Designing a nanobody against a DUF7480 protein

An arginine on one strand of the target, a DUF7480 domain-containing protein from Mixta, sits between a phenylalanine and a tyrosine and faces two aspartates of the starting nanobody. All structures and outcomes here are computed, with each edit's effect inferred from a predicted complex rather than measured.

Target: MRFRQLVTVMAVTMALTACEGKTLSLYSAKIKTFNNQVCVMIDAKKGEYLNMLEISSSDEKETFFRRYFSSQESETIPLTADTCVPVFNYPFREGYAYGVMISTMFKGAGQNGGRNFVASFTLYRAGGELSATSL

Starting nanobody: QVQLQESGGGLVQAGGSLRLSCAASGSILSTGYHDWDRQAPGKQRELVATIGARDSIYYADSVKGRFTISRDNAKNTVYLQMNSLKPEDTAVYYCNARKMLSGGKMEQYWGQGTQVTVSS

Here is the predicted structure of the unmutated complex.
Amino acid sequence: MRFRQLVTVMAVTMALTACEGKTLSLYSAKIKTFNNQVCVMIDAKKGEYLNMLEISSSDEKETFFRRYFSSQESETIPLTADTCVPVFNYPFREGYAYGVMISTMFKGAGQNGGRNFVASFTLYRAGGELSATSL
Amino acid sequence: QVQLQESGGGLVQAGGSLRLSCAASGSILSTGYHDWDRQAPGKQRELVATIGARDSIYYADSVKGRFTISRDNAKNTVYLQMNSLKPEDTAVYYCNARKMLSGGKMEQYWGQGTQVTVSS
């Protein structure tokens, strides 16, 4: 009986300390512009889907946007390396600086299996075309 | 080791007020984002408010004018003052802190959550 109690106490202690803080790796998202639209691209892997999209802006009218997405299989938004990450009509405008963070998850992995991607950039217009400069 | 601890939740009548605190056990708050999220039963988690060095303060539309986020660096604590509470504000409230590090890394911390229940 007493040996069971010791094992139980150790397991609970390790679980609590493992969950309280993490150092996370940040991957780079690429920013492209075409057809006067901002395209956020990540090097997405098979089974990777959108978990969270966050956009911060120096535009005082739209300083911050964050949206969480469902992990239910019928509702996930899959990501691919060949397509833009959906930005849900976020009002990107020339003359401002932006930060983007994308959090992902993988099918069949727990909540700890995803990745985080970031980009920082400014938008400007040259010759009527929207362009981005990485920061 | 940094930990975030929420406090100040509880049961309150509609129209009442609560003040949530998020105390950090280490010095993380002066250089990063600090958020309050909430999640009600059966609903998706949502951002409530954020405070950051460069992005200033953001509130979700559902709480603008009623909630105020603030930071006290001397106490290493972030607050959420919640006024004119509604039953729809019933949720578990979570605090988060993020600090950018060199080398493409980020530290991120979540609190365990504090329950807010608003009775009609």

Numbering runs sequentially along each chain, without an antibody scheme. That arginine, target R66, forms salt bridges with binder D35 and D37. Target F64 lies against binder L47, T50 and Y58, and target Y68 against D37 and R45. The binder's CDR3 loop hydrogen-bonds, backbone to backbone, with target K22, L24 and L26. Each variant is made from the baseline, the best design so far.

1. Problem: Is Y58H + K105E + E107V predicted to bind better than the baseline, worse, or the same? Solution: Worse. Binder H58 adds hydrogen bonds to target T63 and the F64 backbone, and V107 meets target G21. However, position 105 loses its hydrogen bond to target S25, and binder Q108 stops packing against target L24. The losses may outweigh the gains.

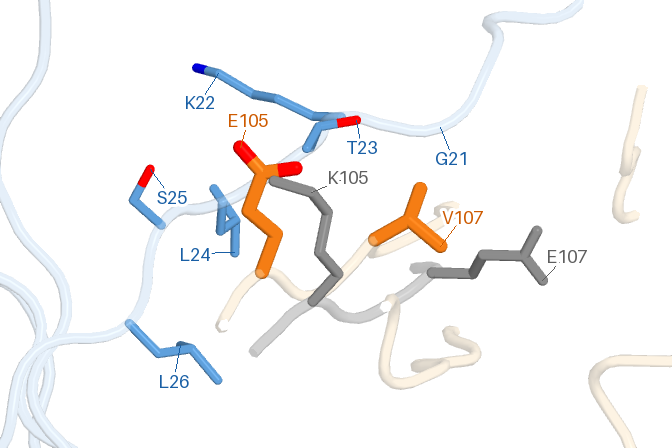
K105E and E107V beside target G21 to L26, with old side chains gray, new ones orange and target residues blue. Only one of the repeated predictions is pictured each time, with dashes for its possible hydrogen bonds; the text counts only contacts that most of the models share.

2. Problem: Does D35Y + L101F + M106W disrupt the modelled association? Solution: Yes, severely, leaving no reliable pose. Tyrosine cannot replace D35's salt bridge to target R66, and tryptophan may be too bulky where M106 rests on target L26 and M101. Binder L101 only grazes target T23 in the baseline.

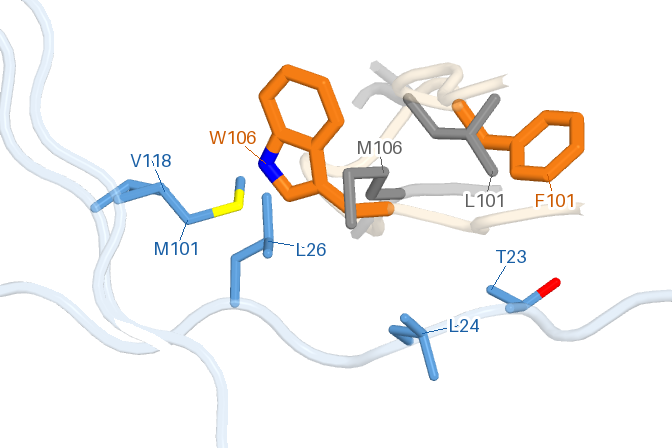
M106W and L101F laid onto the baseline pose, near target T23, L24, L26 and M101.

3. Problem: Which way does R98F + Q108E + Y109H shift predicted affinity? Solution: Sharply downward, with no trustworthy placement. Phenylalanine removes the charge that pairs binder R98 with target E54, a plausible cause. The other edits alter Q108, which lies on target L24, and Y109, which lies on G21.

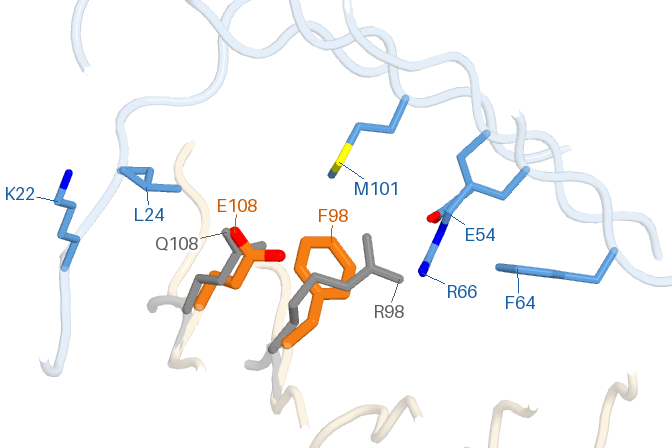
R98F and Q108E laid onto the baseline pose, near target K22, L24, E54 and R66.

4. Problem: Good or bad for predicted binding: Y33N + R98T + M106N? Solution: Very bad, and the pose becomes uncertain. Binder Y33 only brushes target F64, so likelier causes are threonine's inability to form a salt bridge with target E54 and polar asparagine's poor match to target L26 and M101.

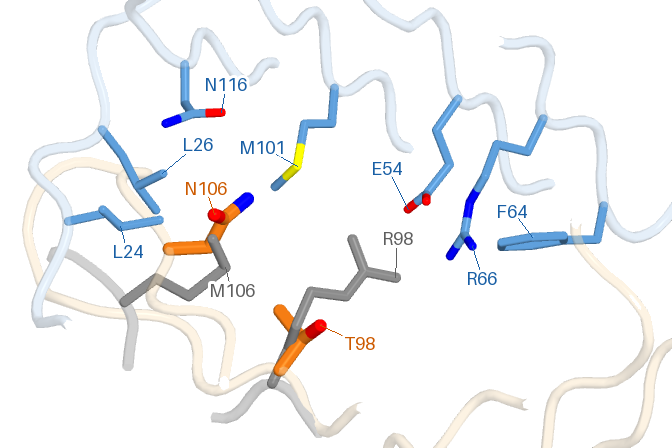
M106N and R98T laid onto the baseline pose, near target L26, E54, R66 and M101.

5. Problem: With T50Q + Y58R + E107M, is the binder expected to become less sticky? Solution: No, about equally sticky, so the baseline stays. Both CDR2 replacements still rest on target F64, which seems to accept varied neighbours. Binder M107 lies more fully against target G21, K22 and T23 than glutamate does, without net benefit.

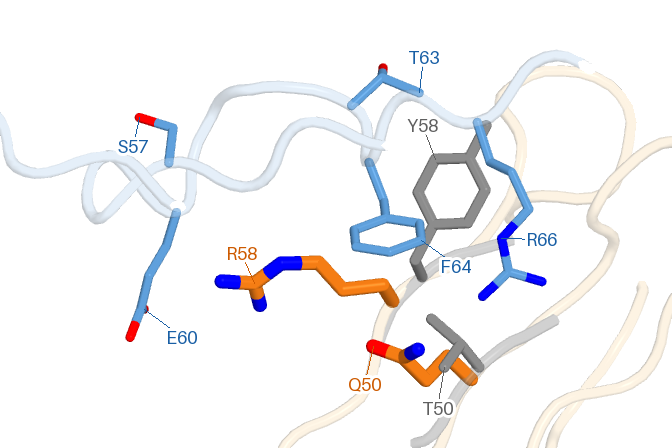
Y58R and T50Q near target T63, F64 and R66.

6. Problem: Rate G104D + M106L + Q108L as positive, negative or null for predicted affinity. Solution: Strongly negative, most likely, with no dependable pose. In the baseline these positions bond to the backbone of target L26, L24 and K22, respectively. Changing all three may unsettle that pairing, but no single edit can be blamed.

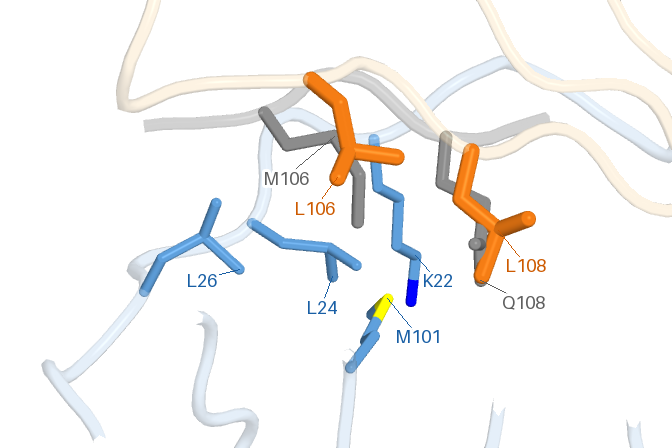
M106L and Q108L near target K22, L24, L26 and M101.

7. Problem: Is G103S + G104R + K105E predicted to bind better, worse or the same? Solution: Better, and it becomes the baseline. Binder R104 keeps the backbone bond to target L26, which S103 now brushes. Binder M106 gains packing on target L24, and Y58 bonds to the F64 backbone. Replacing two glycines may stiffen the loop usefully. K105E again loses the bond to target S25, so that loss alone is unlikely to explain variant 1.

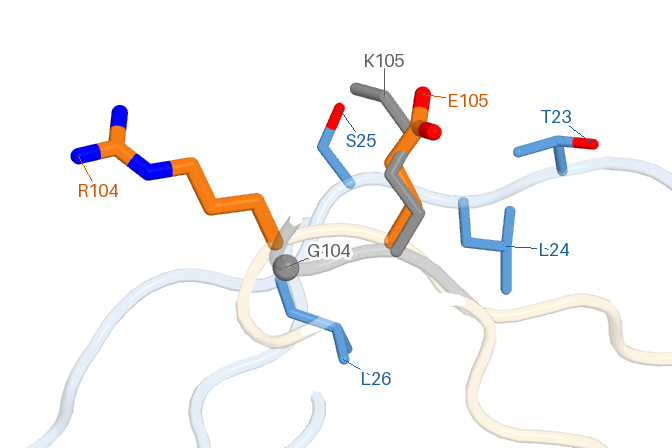
K105E and G104R beside target T23 to L26.

8. Problem: Does Y33M + E107I + Q108E disrupt the modelled association? Solution: No, it promotes it, and all three edits carry forward. Binder M33 settles against target F64 and I107 against G21, and this added nonpolar contact may explain the gain. E108 keeps glutamine's contacts with target K22 and L24, making it a less likely culprit in variant 3.

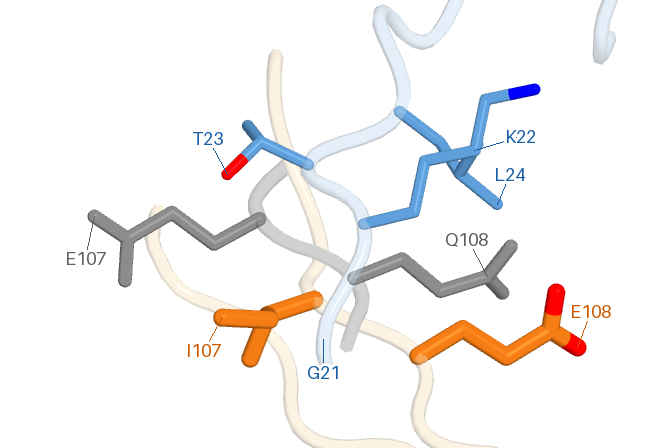
Q108E and E107I beside target G21 to L24.

9. Problem: Which way does Y58F + R98K + L101R shift predicted affinity? Solution: Downward. Binder F58 still meets target F64, and R101 still only grazes T23. K98, however, loses the salt bridge to target E54 while staying near positive R66. The shorter lysine seems to keep the repulsion without the attraction.

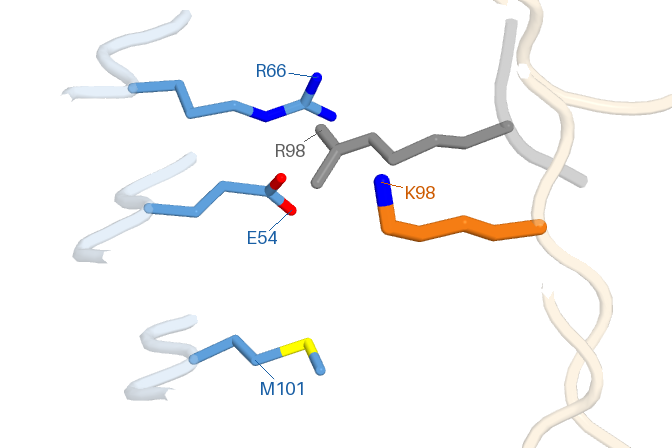
R98K near target E54, R66 and M101.

10. Problem: Good or bad for predicted binding: R98W + L101M + E108S? Solution: Very bad, with no credible pose. Tryptophan cannot pair by charge with target E54, and serine offers less side chain to cover target L24. Every variant replacing binder R98 has fallen behind, though always alongside other edits.

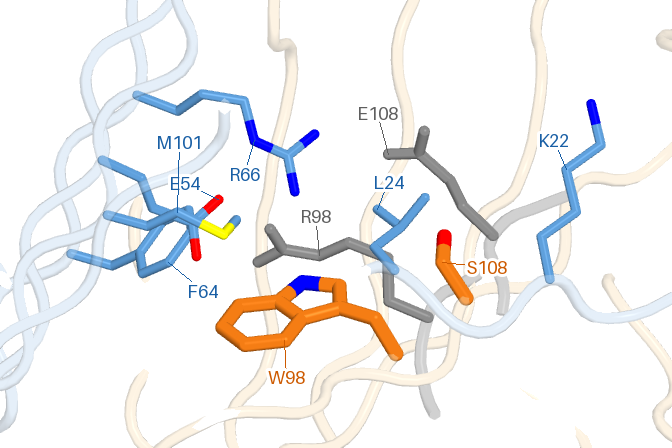
R98W and E108S near target K22, L24, E54 and R66.

11. Problem: With L29A + Y58H + M106L, is the binder expected to become less sticky? Solution: No, about equally sticky, and the baseline stands. Binder position 29 makes no lasting contact, while H58 keeps packing on target F64 and bonds to its backbone. L106 reproduces methionine's contacts with target L24, L26 and M101, so leucine alone probably does not account for variant 6.

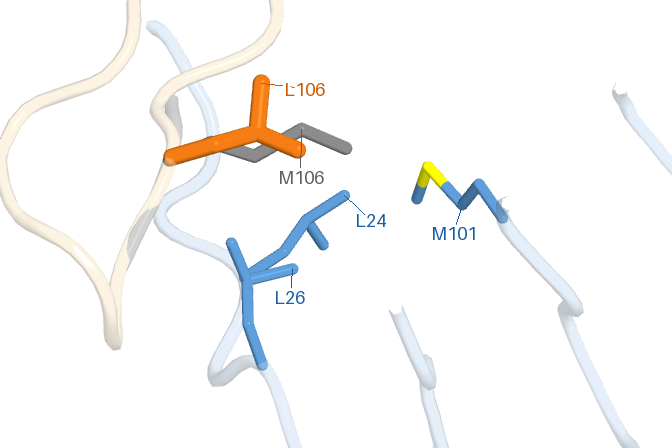
M106L near target L24, L26 and M101.

12. Problem: Rate S103G + R104Y + E105D as positive, negative or null for predicted affinity. Solution: Negative, most likely. Binder G103 gives up a light touch on target L26, but Y104 keeps the backbone bond there and D105 stays on T23. Binder Q3 even gains contact with target A18. These contacts do not clearly explain the drop.

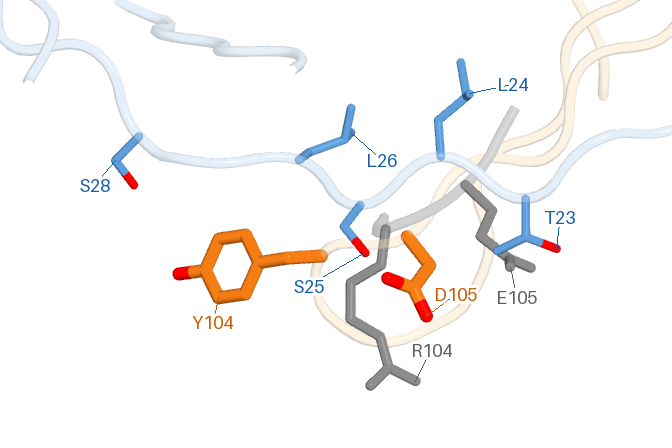
E105D and R104Y near target T23 to L26 and S28.

13. Problem: Is S103N + E105G + I107Q predicted to bind better, worse or the same? Solution: Worse. Binder N103 brushes target L26 as serine does, but G105 has no side chain to rest on T23, and Q107 loses the packing on G21. Thinner contact along this target segment probably costs affinity.

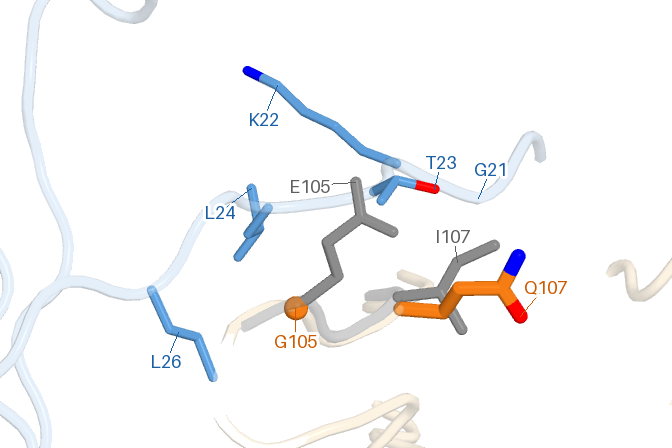
I107Q and E105G near target G21 to L24 and L26.

14. Problem: Does G52F + Y58H + M106L disrupt the modelled association? Solution: No, it promotes it, giving a new baseline. Binder F52 puts an aromatic ring against target F64 where glycine made no lasting contact. H58 still packs on F64, and L106 keeps methionine's contacts. Variant 11 shares those two edits and changes little, which points to G52F, although that variant also carries L29A.

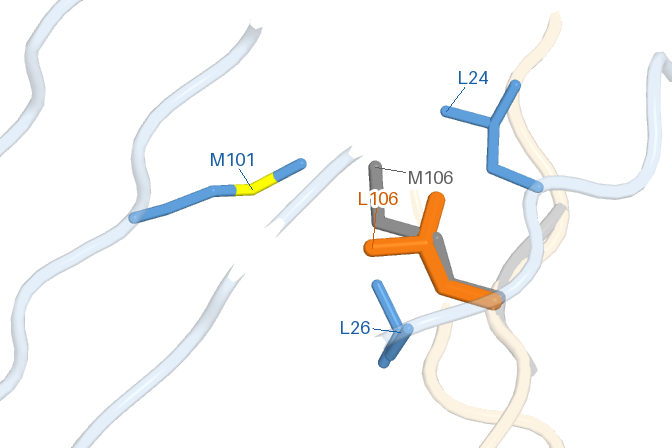
M106L beside target L24, L26 and M101.

15. Problem: Which way does I28T + K99R + M100Q shift predicted affinity? Solution: Neither way appreciably, so the baseline holds. Binder positions 28 and 99 have no persistent target contact before or after. Q100 touches target L26 more lightly than methionine does, apparently at little cost.

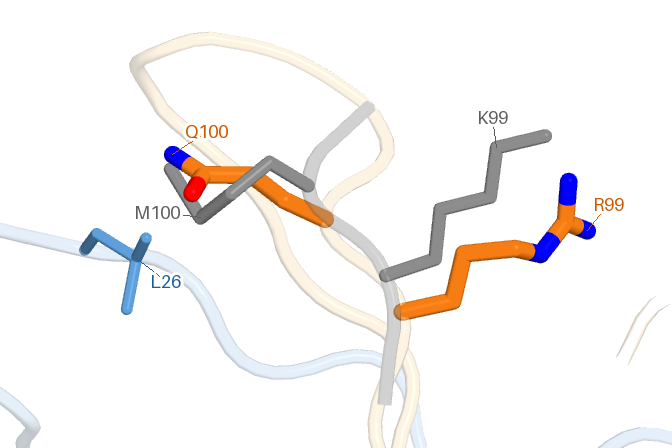
M100Q and K99R near target L26.

16. Problem: Good or bad for predicted binding: G32S + M100Q + R104T? Solution: Neither, and the edits are not kept. Binder S32 makes no lasting contact, and Q100 this time packs against target L26. T104 retains the bond to L26, which uses backbone atoms and so need not depend on arginine.

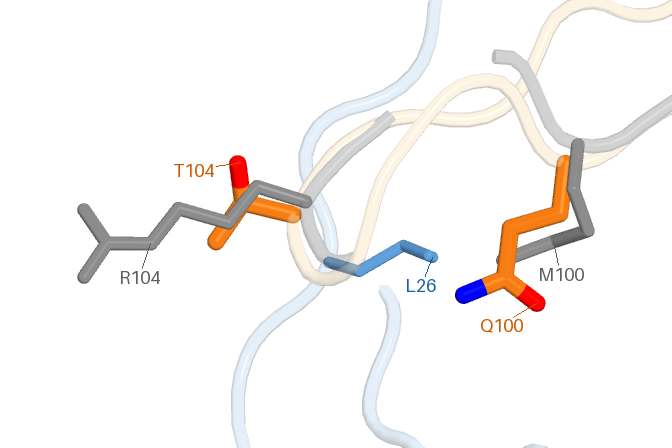
R104T and M100Q near target L26.

The best design is variant 14, with a confidently modelled interface and far better predicted binding than the start. It carries Y33M + G52F + Y58H + G103S + G104R + K105E + M106L + E107I + Q108E.

Final nanobody: QVQLQESGGGLVQAGGSLRLSCAASGSILSTGMHDWDRQAPGKQRELVATIFARDSIHYADSVKGRFTISRDNAKNTVYLQMNSLKPEDTAVYYCNARKMLSSRELIEYWGQGTQVTVSS

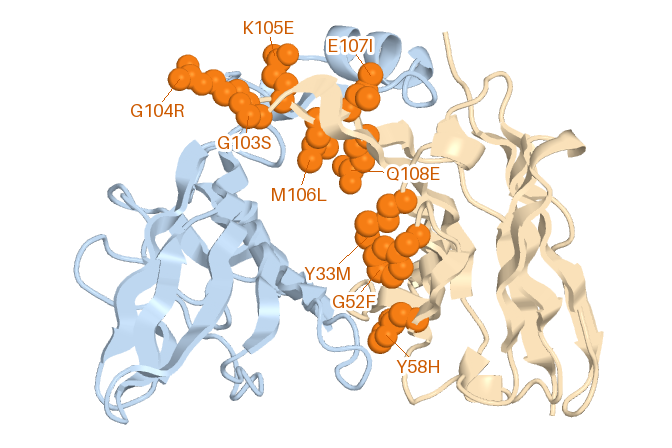
The final complex, with the target pale blue, the binder pale orange and side chains that differ from the start as orange spheres.

The predictions favor a binder that keeps arginine at 98 for target E54 and aspartates at 35 and 37 for target R66, with D37 also meeting Y68. They favor nonpolar or aromatic cover for target F64, here from binder M33, L47, F52 and H58. CDR3 should pair its backbone at 104, 106 and 108 with target L26, L24 and K22, with leucine or methionine at 106 against target L24, L26 and M101. The favored loop also has glutamate at 105 on target T23 and isoleucine at 107 on G21.

Because edits always come in groups, the cautions are inferences too. The predictions discourage replacing binder R98, even with lysine, removing the charge at 35, putting tryptophan or asparagine at 106, and placing glycine at 103 or 105.